# Substitutions in a nanobody against an electron transfer flavoprotein domain

The target was a bacterial electron transfer flavoprotein alpha/beta-subunit N-terminal domain-containing protein.

Target sequence: MSDTKKIAVIVRDRPGEALRVSGGLTLADDTVDVFILDRKLDKANPEIAAPLELVNELELKTYSNNPDNGATTLTLDEMAKKLLEYDVVVPY

Starting nanobody, numbered sequentially along the chain: QGQLVESGGGLVQPGGSLRLSCADAGDHGFIPAMAWYRQAPGKERELVARISRLGNIKYADFVKGRFTISRDNAKSTLYLQMNSLKPEDTAMYYCARRNVLPDLGLEDYWGQGTRVTVSA

Computed backbone of the complex, before any changes:
Amino acid sequence: MSDTKKIAVIVRDRPGEALRVSGGLTLADDTVDVFILDRKLDKANPEIAAPLELVNELELKTYSNNPDNGATTLTLDEMAKKLLEYDVVVPY
Amino acid sequence: QGQLVESGGGLVQPGGSLRLSCADAGDHGFIPAMAWYRQAPGKERELVARISRLGNIKYADFVKGRFTISRDNAKSTLYLQMNSLKPEDTAMYYCARRNVLPDLGLEDYWGQGTRVTVSA
């Protein structure tokens, strides 16, 4: 029986890769929450749109300091406090 | 490609009930969601109900509490309990399974369907 980790993936510079990794870690039976920093995701870009669809289909919890990302809105201070709840924080 | 087998359709009077079943044998990898769709003659296929791997359920607006989707993981079987059936529910009913592919893409697999006819 594998241990389940609670993982925060930070979406910053490489959003397609961050979202893809979020999906992959969930398929490996970890709990993954997604934190989208600052920029609006470019949903017209298929490299972002496709893994975002996976993240949404998996119903991962998503947070952002940008309300235009369709995620739960948190300030940077709120995110910093919430990130303390995670076993692993993986920035992208 | 796995095989989805629907059963439980038939002819029923208005106000009647049917229970549809969808057997999903075998190991098909990660399955984030399963659903029931329907298609009446001359119409587009439309969602009836969906259940996610986390147990979150969505019903189409026309269901209005008349149908209940459920899942028995031990039997690998999806159900649709259909109560208070109306003539407008007459359609072919399809089971669908959404899979995650090795490249992390999403793909839908469909059963052959089971016919439901609601008439006096």
């Amino acid at each position: 029986m594998s241990d389940t980790k609670k993982i925060a993936v930070i979406v910053r510079d490489r959003p397609g890769e961050a979202l893809r990794v979020s999906g992959g870690l969930t398929l490996a039976d970890d709990t993954v929450d997604v934190f989208i920093l600052d920029r609006k995701l470019d949903k017209a870009n298929p490299e972002i749109a496709a893994p975002l669809e996976l993240v949404n289909e998996l119903e991962l919890k998503t947070y952002s300091n940008n309300p235009d990302n369709g995620a739960t809105t948190l300030t940077l201070d709120e995110m910093a406090k919430k990130l303390l709840e995670y076993d692993v924080v993986v920035p992208y | 490609q796995g095989q989805l087998v629907e059963s439980g359709g038939g002819l029923v009077q208005p106000g009647g009930s049917l229970r549809l079943s969808c057997a999903d044998a075998g190991d098909h990898g990660f399955i984030p969601a399963m659903a029931w769709y329907r298609q009446a003659p001359g119409k587009e296929r439309e969602l009836v109900a969906r259940i996610s791997r986390l147990g979150n359920i969505k019903y189409a607006d026309f269901v209005k509490g008349r149908f209940t989707i459920s899942r028995d993981n031990a039997k690998s079987t999806l159900y649709l309990q259909m109560n208070s059936l109306k003539p407008e529910d007459t359609a072919m009913y399809y089971c669908a399974r959404r899979n995650v592919l090795p490249d992390l893409g999403l793909e839908d697999y469909w059963g052959q369907g089971t016919r439901v006819t609601v008439s006096a």

All structures and binding outcomes here were computed rather than measured.

## Trial 1: Ala33→Tyr

The binder's Ala33, in CDR1, only grazed target Glu57. Replacing it with tyrosine read as a loss in predicted affinity, so the starting design remained the reference, the best design so far. The variant had no reliable pose, which left the cause unexplained.

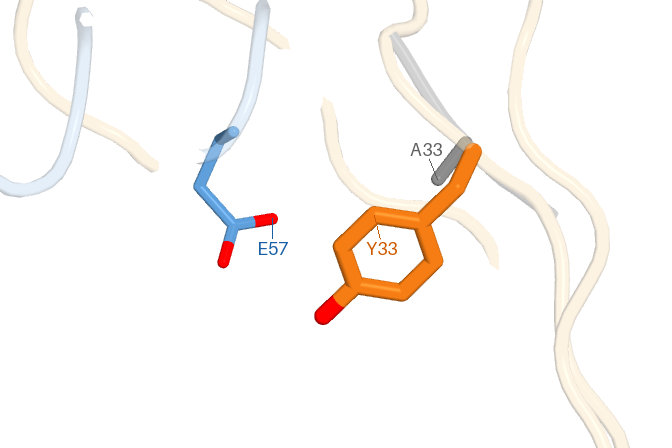
Ala33→Tyr beside target Glu57, with the old side chain gray, the new one orange and the target residue blue. Here and below, any dashes link polar atoms that lie close in one sampled model; the description keeps to bonds found in a majority of the models.

## Trial 2: Leu104→Val

Valine replaced the binder's Leu104, a CDR3 residue resting against target Arg20 and Leu54. The outcome was a steep decline in predicted binding. No dependable complex emerged, but valine is shorter and branches nearer the backbone, so it may have fitted this surface poorly.

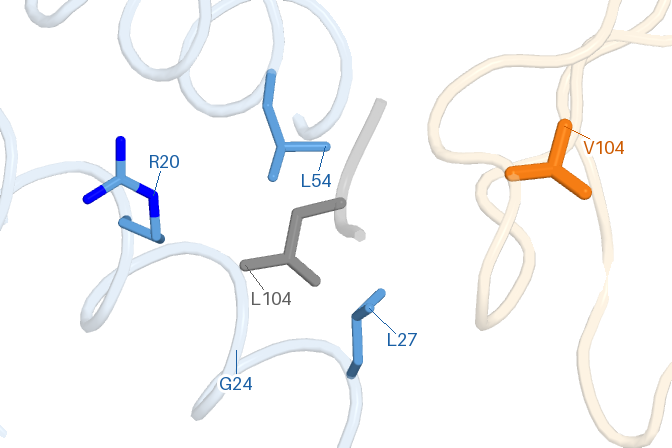
Leu104→Val, overlaid on the reference pose, with target Arg20, Gly24, Leu27 and Leu54.

## Trial 3: Ile31→Val

The binder's Ile31, in CDR1, had no persistent contact with the target. Benchmarked against the reference, the valine variant ranked higher for predicted binding and became the new reference. Val31 made no lasting contact either, so the contacts did not explain the gain. An indirect effect on loop shape was one possibility.

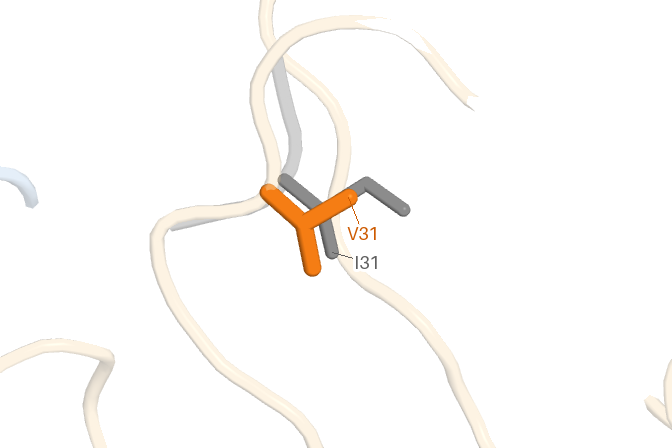
Ile31→Val, with no target residue near enough to be drawn.

## Trial 4: Phe30→Leu and Asn56→Tyr

In the binder, Phe30 of CDR1 lay against target Leu27 and Leu58, while Asn56 of CDR2 touched and hydrogen-bonded to target Glu59. Modeling suggested that the two substitutions cost much of the affinity. The variant could not be placed with confidence. A smaller hydrophobic side chain, the missing amide or both may have been responsible.

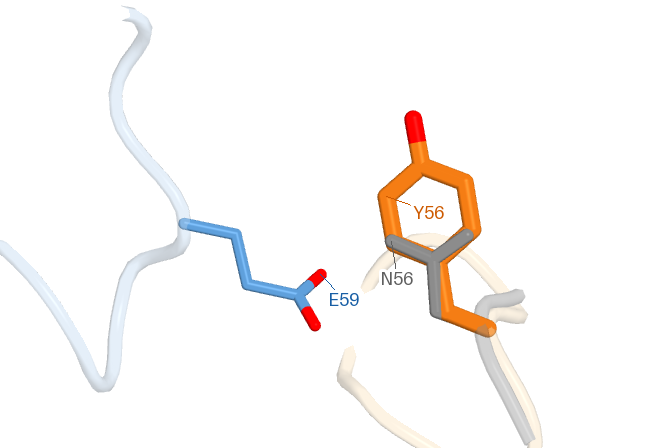
Asn56→Tyr, overlaid on the reference pose, with target Glu59.

## Trial 5: Arg98→Lys

The binder's Arg98, in CDR3, lay against target Glu57 and formed a salt bridge with it. The lysine variant was predicted to bind far more loosely than the reference. Lys98 still touched Glu57, but the salt bridge was gone. Positive charge alone was apparently insufficient, perhaps because pairing required arginine's longer reach and broad guanidinium group.

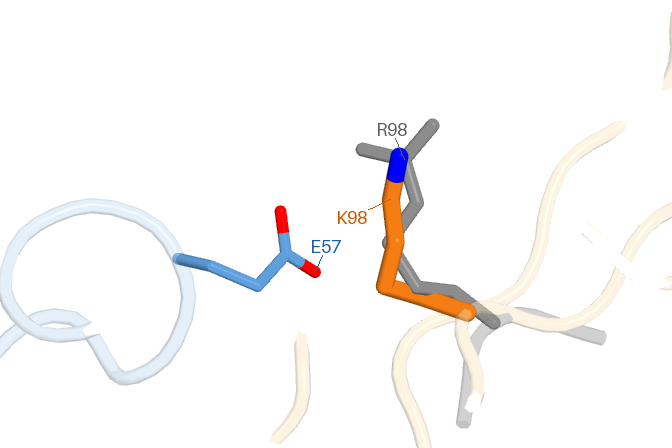
Arg98→Lys beside target Glu57.

## Trial 6: Leu104→Asp

Aspartate took the place of the binder's Leu104, which contacted target Arg20 and Leu54. This was a large loss for predicted binding, and no trustworthy pose resulted. Although aspartate could in principle pair with Arg20, the position seemed to depend more on leucine's shape and nonpolar surface.

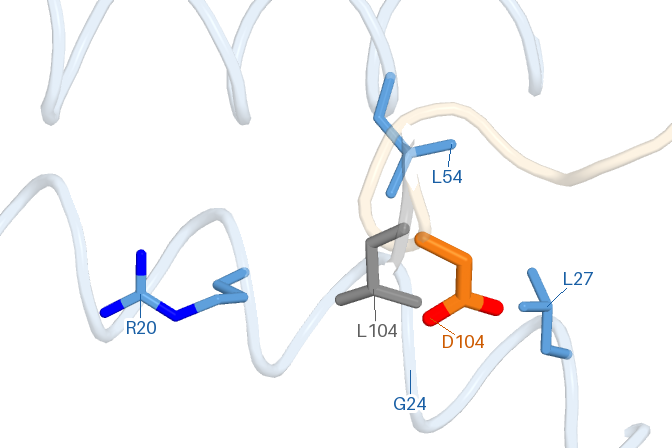
Leu104→Asp, overlaid on the reference pose, with target Arg20, Gly24, Leu27 and Leu54.

## Trial 7: Ser52→Arg and Leu104→Tyr

The binder's Ser52, in CDR2, hydrogen-bonded to target Glu59, and its Leu104 met target Arg20 and Leu54. The computed verdict on this pair was a probable loss in affinity.

Arg52 formed a salt bridge with target Glu57 and touched Glu59 without the hydrogen bond. Tyr104 spread across target Arg20, Gly24, Leu27 and Leu54. Elsewhere, binder Phe30 lost target Leu58, and binder Pro32 lost target Glu57. The larger side chains may have made their contacts at the expense of CDR1's fit.

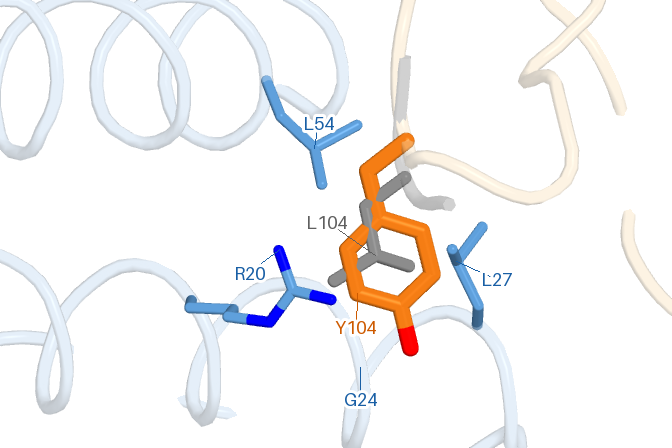
Leu104→Tyr among target Arg20, Gly24, Leu27 and Leu54.

## Trial 8: Ser52→Gly and Leu104→Met

The same binder positions changed again: Ser52, bonded to target Glu59, became glycine, and Leu104, against target Arg20 and Leu54, became methionine. Predicted binding declined sharply. Gly52 scarcely reached Glu59, whereas Met104 kept both partners and added target Leu27. Losing serine's hydrogen bond was a plausible cause, though neither substitution was tested alone.

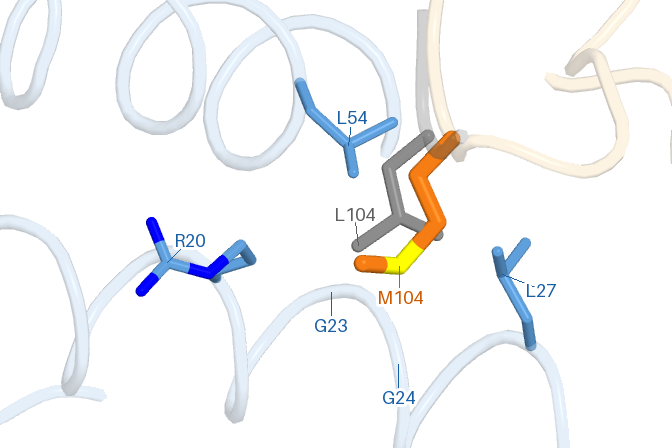
Leu104→Met among target Arg20, Gly23, Gly24, Leu27 and Leu54.

## Trial 9: Pro32→Tyr and Arg53→Leu

The binder's Pro32, in CDR1, leaned on target Glu57, and its Arg53, in CDR2, hydrogen-bonded to the backbone of target Leu58. Against the reference, the double variant ranked far lower for predicted binding. Its placement was uncertain. Leucine's side chain cannot donate a hydrogen bond, and tyrosine may have crowded the space that proline occupied.

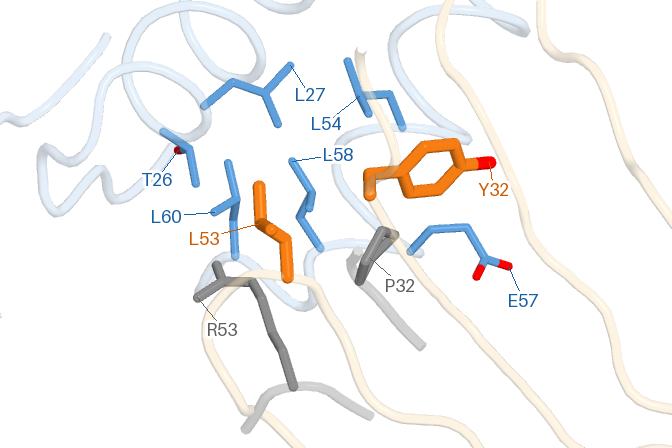
Pro32→Tyr and Arg53→Leu with target Thr26, Leu27, Leu54, Glu57, Leu58 and Leu60.

## Trial 10: Phe30→Leu and Ser52→His

Binder Phe30 covered target Leu27 and Leu58, and binder Ser52 hydrogen-bonded to target Glu59. With leucine and histidine in their places, modeling suggested a large loss of affinity and gave no convincing pose. Both variants containing Phe30→Leu had fared badly, hinting that the ring mattered, but each also changed a partner of Glu59.

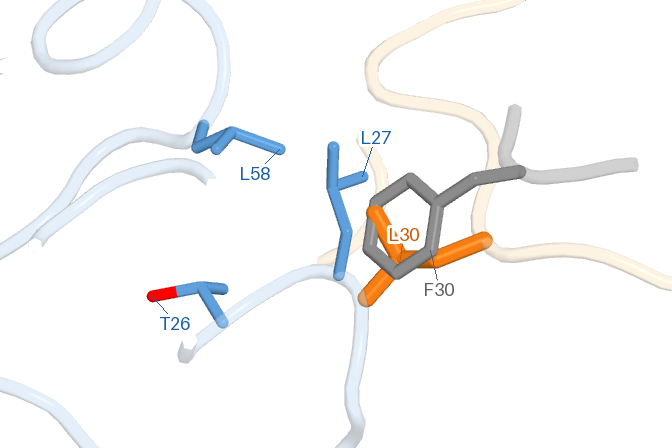
Phe30→Leu beside target Thr26, Leu27 and Leu58.

## Trial 11: Phe30→Tyr and Leu106→Pro

Binder Phe30 sat against target Leu27 and Leu58, while binder Leu106, in CDR3, lay along target Glu53 and Glu57. The prediction flagged this pair of substitutions as probably much looser than the reference. No reliable arrangement was found. Proline might have distorted CDR3, or tyrosine's hydroxyl might have been unwelcome beside the target leucines.

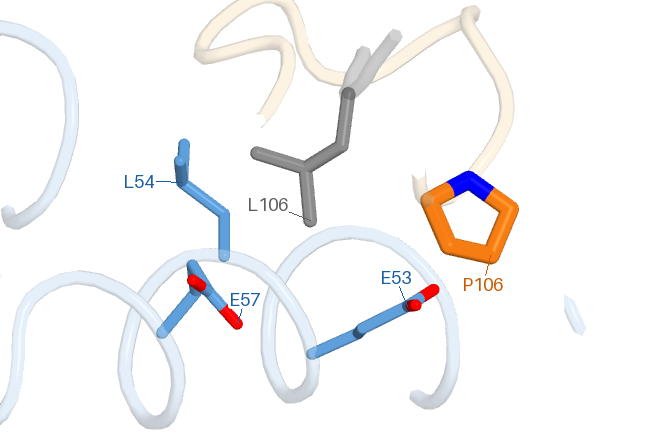
Leu106→Pro, overlaid on the reference pose, with target Glu53, Leu54 and Glu57.

## Trial 12: Leu54→Val

The binder's own Leu54, in CDR2, only brushed target Leu58 and Glu59. Changing it to valine was a large loss for modeled binding, with no well-defined pose. Such light contacts did not account for the result. Valine's branching may have disturbed the loop carrying binder Ser52, Arg53 and Asn56.

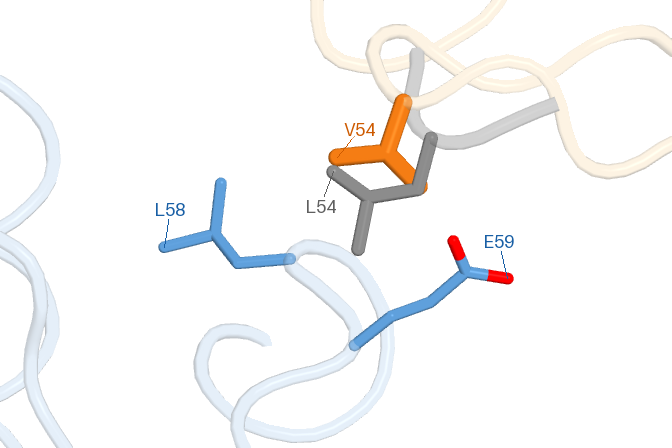
Binder Leu54→Val near target Leu58 and Glu59.

## Trial 13: Arg98→Pro

Proline replaced binder Arg98, the salt-bridge partner of target Glu57. The prediction pointed to a large loss in affinity, and the variant had no dependable placement. Proline removed the charge and may also have strained the backbone. Together with the lysine result, this suggested that the salt bridge was important.

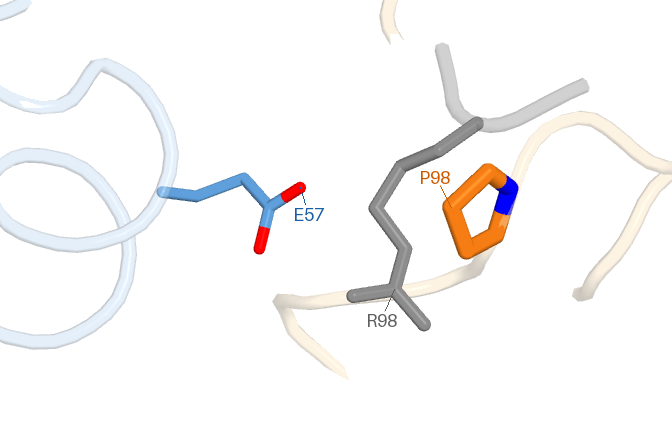
Arg98→Pro, overlaid on the reference pose, with target Glu57.

## Trial 14: Pro32→Val and Ala33→Trp

Two neighbors in the binder's CDR1 changed together: Pro32, which rested on target Glu57, and Ala33, which barely reached it. Predicted binding improved, and both substitutions joined Val31 in the reference.

Val32 kept the contact with Glu57, and Trp33 hydrogen-bonded to it. Binder Arg53 gained packing against target Leu58, while binder Arg98 and Leu106 lost their packing against Glu57, although the salt bridge remained. Tryptophan's ring NH suits a carboxylate and may have helped, but its effect could not be separated from valine's. Position 33 evidently could hold a large ring in this setting, despite the earlier tyrosine result.

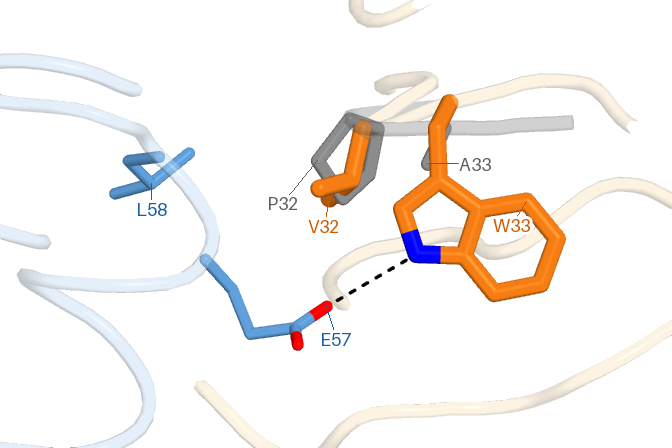
Pro32→Val and Ala33→Trp beside target Glu57 and Leu58.

## Trial 15: Val100→Leu and Asp108→Thr

In the binder's CDR3, Val100 touched target Leu27 and Leu54, while Asp108 had no regular partner on the target. Compared with the reference, the double variant ranked higher for predicted binding and replaced it.

Leu100 reached target Leu58 as well as Leu27 and Leu54, and Thr108 made no steady contact. Binder Val32 gained target Leu58, while binder Arg53 stopped packing there. Binder Leu104 traded target Leu54 for Gly24, and binder Leu106 picked up that leucine. The longer side chain at 100 probably filled the hydrophobic patch better, though removing a negative charge from a binder facing several glutamates could also have helped.

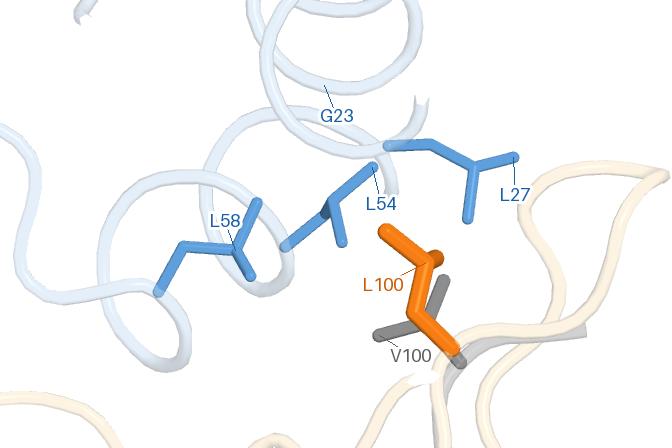
Val100→Leu among target Gly23, Leu27, Leu54 and Leu58.

## Trial 16: Arg53→Met and Leu104→Ile

Binder Arg53 hydrogen-bonded to the backbone of target Leu58, and binder Leu104 now lay against target Arg20 and Gly24. Modeling suggested that these substitutions greatly reduced affinity. The pose was unresolved. Methionine lacks arginine's hydrogen-bond donors, and isoleucine branches near the backbone as valine does, so either could have contributed.

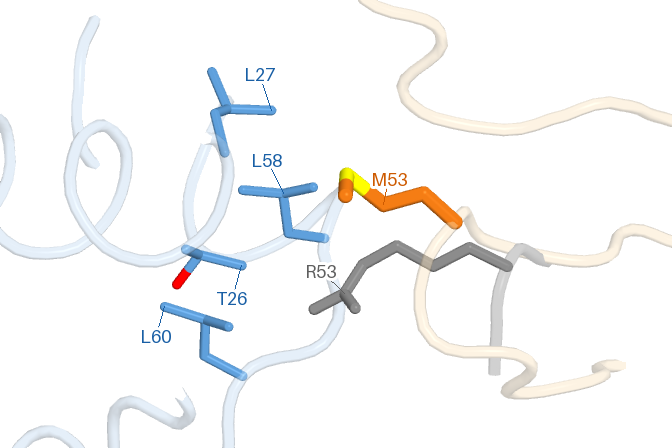
Arg53→Met near target Thr26, Leu27, Leu58 and Leu60.

## Trial 17: Arg53→Lys and Leu106→Val

Binder Arg53 held the backbone of target Leu58, and binder Leu106 contacted target Leu54 and Glu57. With lysine and valine there, binding was expected to be far looser than in the reference.

Lys53 had no stable contact, and Val106 only skimmed target Leu54. Binder Trp33 gained packing on target Glu57, but binder Leu100 lost target Leu58. Preserving charge and hydrophobicity apparently did not make up for shorter reach.

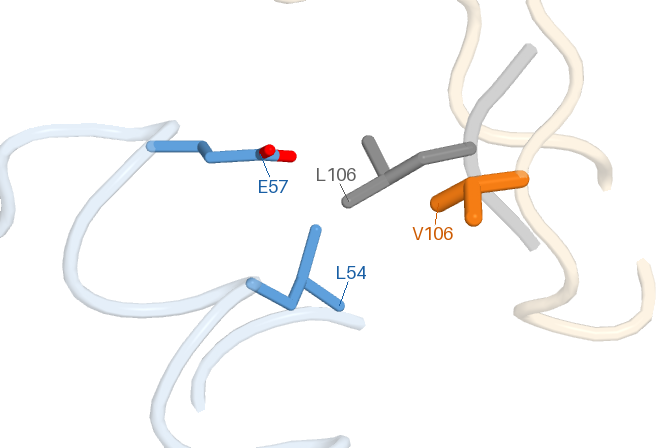
Leu106→Val beside target Leu54 and Glu57.

## Trial 18: Leu104→Tyr and Leu106→Tyr

Tyrosines replaced binder Leu104, against target Arg20 and Gly24, and binder Leu106, against target Leu54 and Glu57. The pair was a large loss for predicted binding.

Tyr104 added target Val21 and Leu27, while Tyr106 retained only target Leu54. Binder Trp33 gained packing on Glu57, but target Leu58 lost both its hydrogen bond with binder Arg53 and its contact with binder Leu100. As in trial 7, added bulk may have unsettled other parts of the interface.

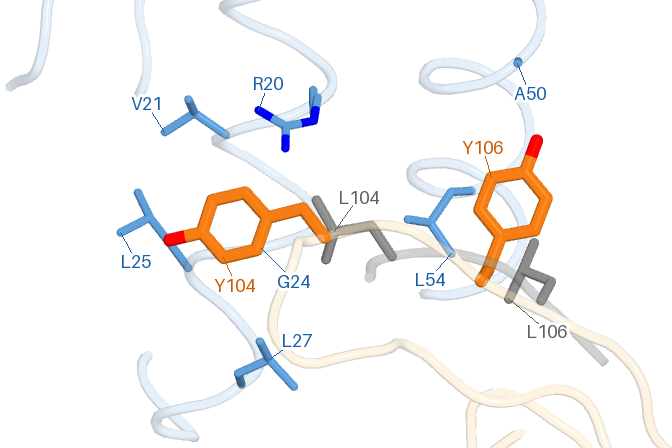
Leu104→Tyr and Leu106→Tyr with target residues including Arg20, Val21, Gly24, Leu27 and Leu54.

## Trial 19: Val32→Trp and Leu104→Phe

Binder Val32 nestled against target Glu57 and Leu58, and binder Leu104 against target Arg20 and Gly24. Making both aromatic read as a large drop in predicted affinity, so the reference stood. No credible pose emerged, and crowding at either site was a possible cause.

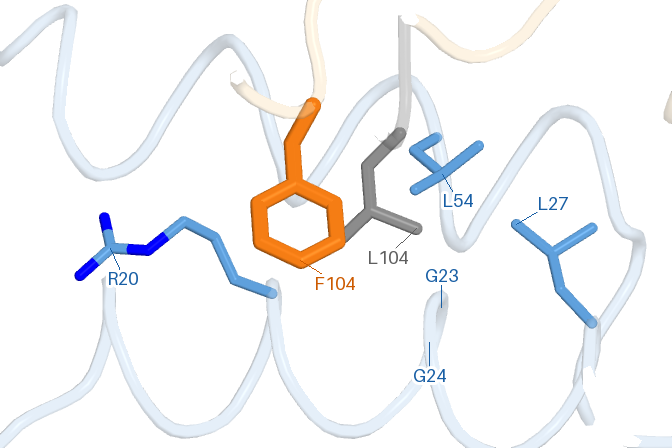
Leu104→Phe among target Arg20, Gly23, Gly24, Leu27 and Leu54.

## The resulting design

The best design came from trial 15 and carried Ile31→Val, Pro32→Val, Ala33→Trp, Val100→Leu and Asp108→Thr. It ranked far above the start for predicted binding, with a confidently modeled interface.

Final sequence: QGQLVESGGGLVQPGGSLRLSCADAGDHGFVVWMAWYRQAPGKERELVARISRLGNIKYADFVKGRFTISRDNAKSTLYLQMNSLKPEDTAMYYCARRNLLPDLGLETYWGQGTRVTVSA

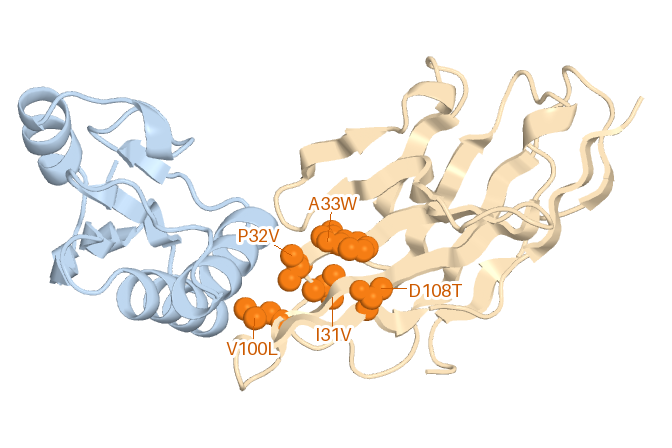
The whole final complex, with the target pale blue, the binder pale orange and the side chains that differ from the start as orange spheres.

## What the predictions favored

Around target Glu57, Leu58 and Glu59, the predictions favored well-placed hydrogen-bond donors. Binder Arg98 formed a salt bridge with Glu57, and Trp33 hydrogen-bonded to it. Binder Ser52 and Asn56 bonded to Glu59, and Arg53 to the Leu58 backbone. Lysine reproduced neither arginine's polar interaction.

Over the target's helices, they favored hydrophobic side chains of particular shapes. Binder Phe30 covered target Thr26 and Leu27, the compact Val32 met target Glu57 and Leu58, and Leu100 spanned target Leu27, Leu54 and Leu58. Binder Leu104 fitted against target Arg20 and Gly24, and Leu106 against target Leu54 and Glu57.

Single substitutions in the binder argued against tyrosine at 33, valine at 54, lysine or proline at 98, and valine or aspartate at 104. Paired substitutions argued, less directly, against aromatic rings at 32, 104 and 106, and against replacing Phe30, Ser52, Arg53, Asn56 or Leu106. Every variant that replaced Leu104 ranked lower, even when the new side chain touched more of the target. The predictions favored added contact only in designs that kept the existing hydrogen bonds and salt bridge.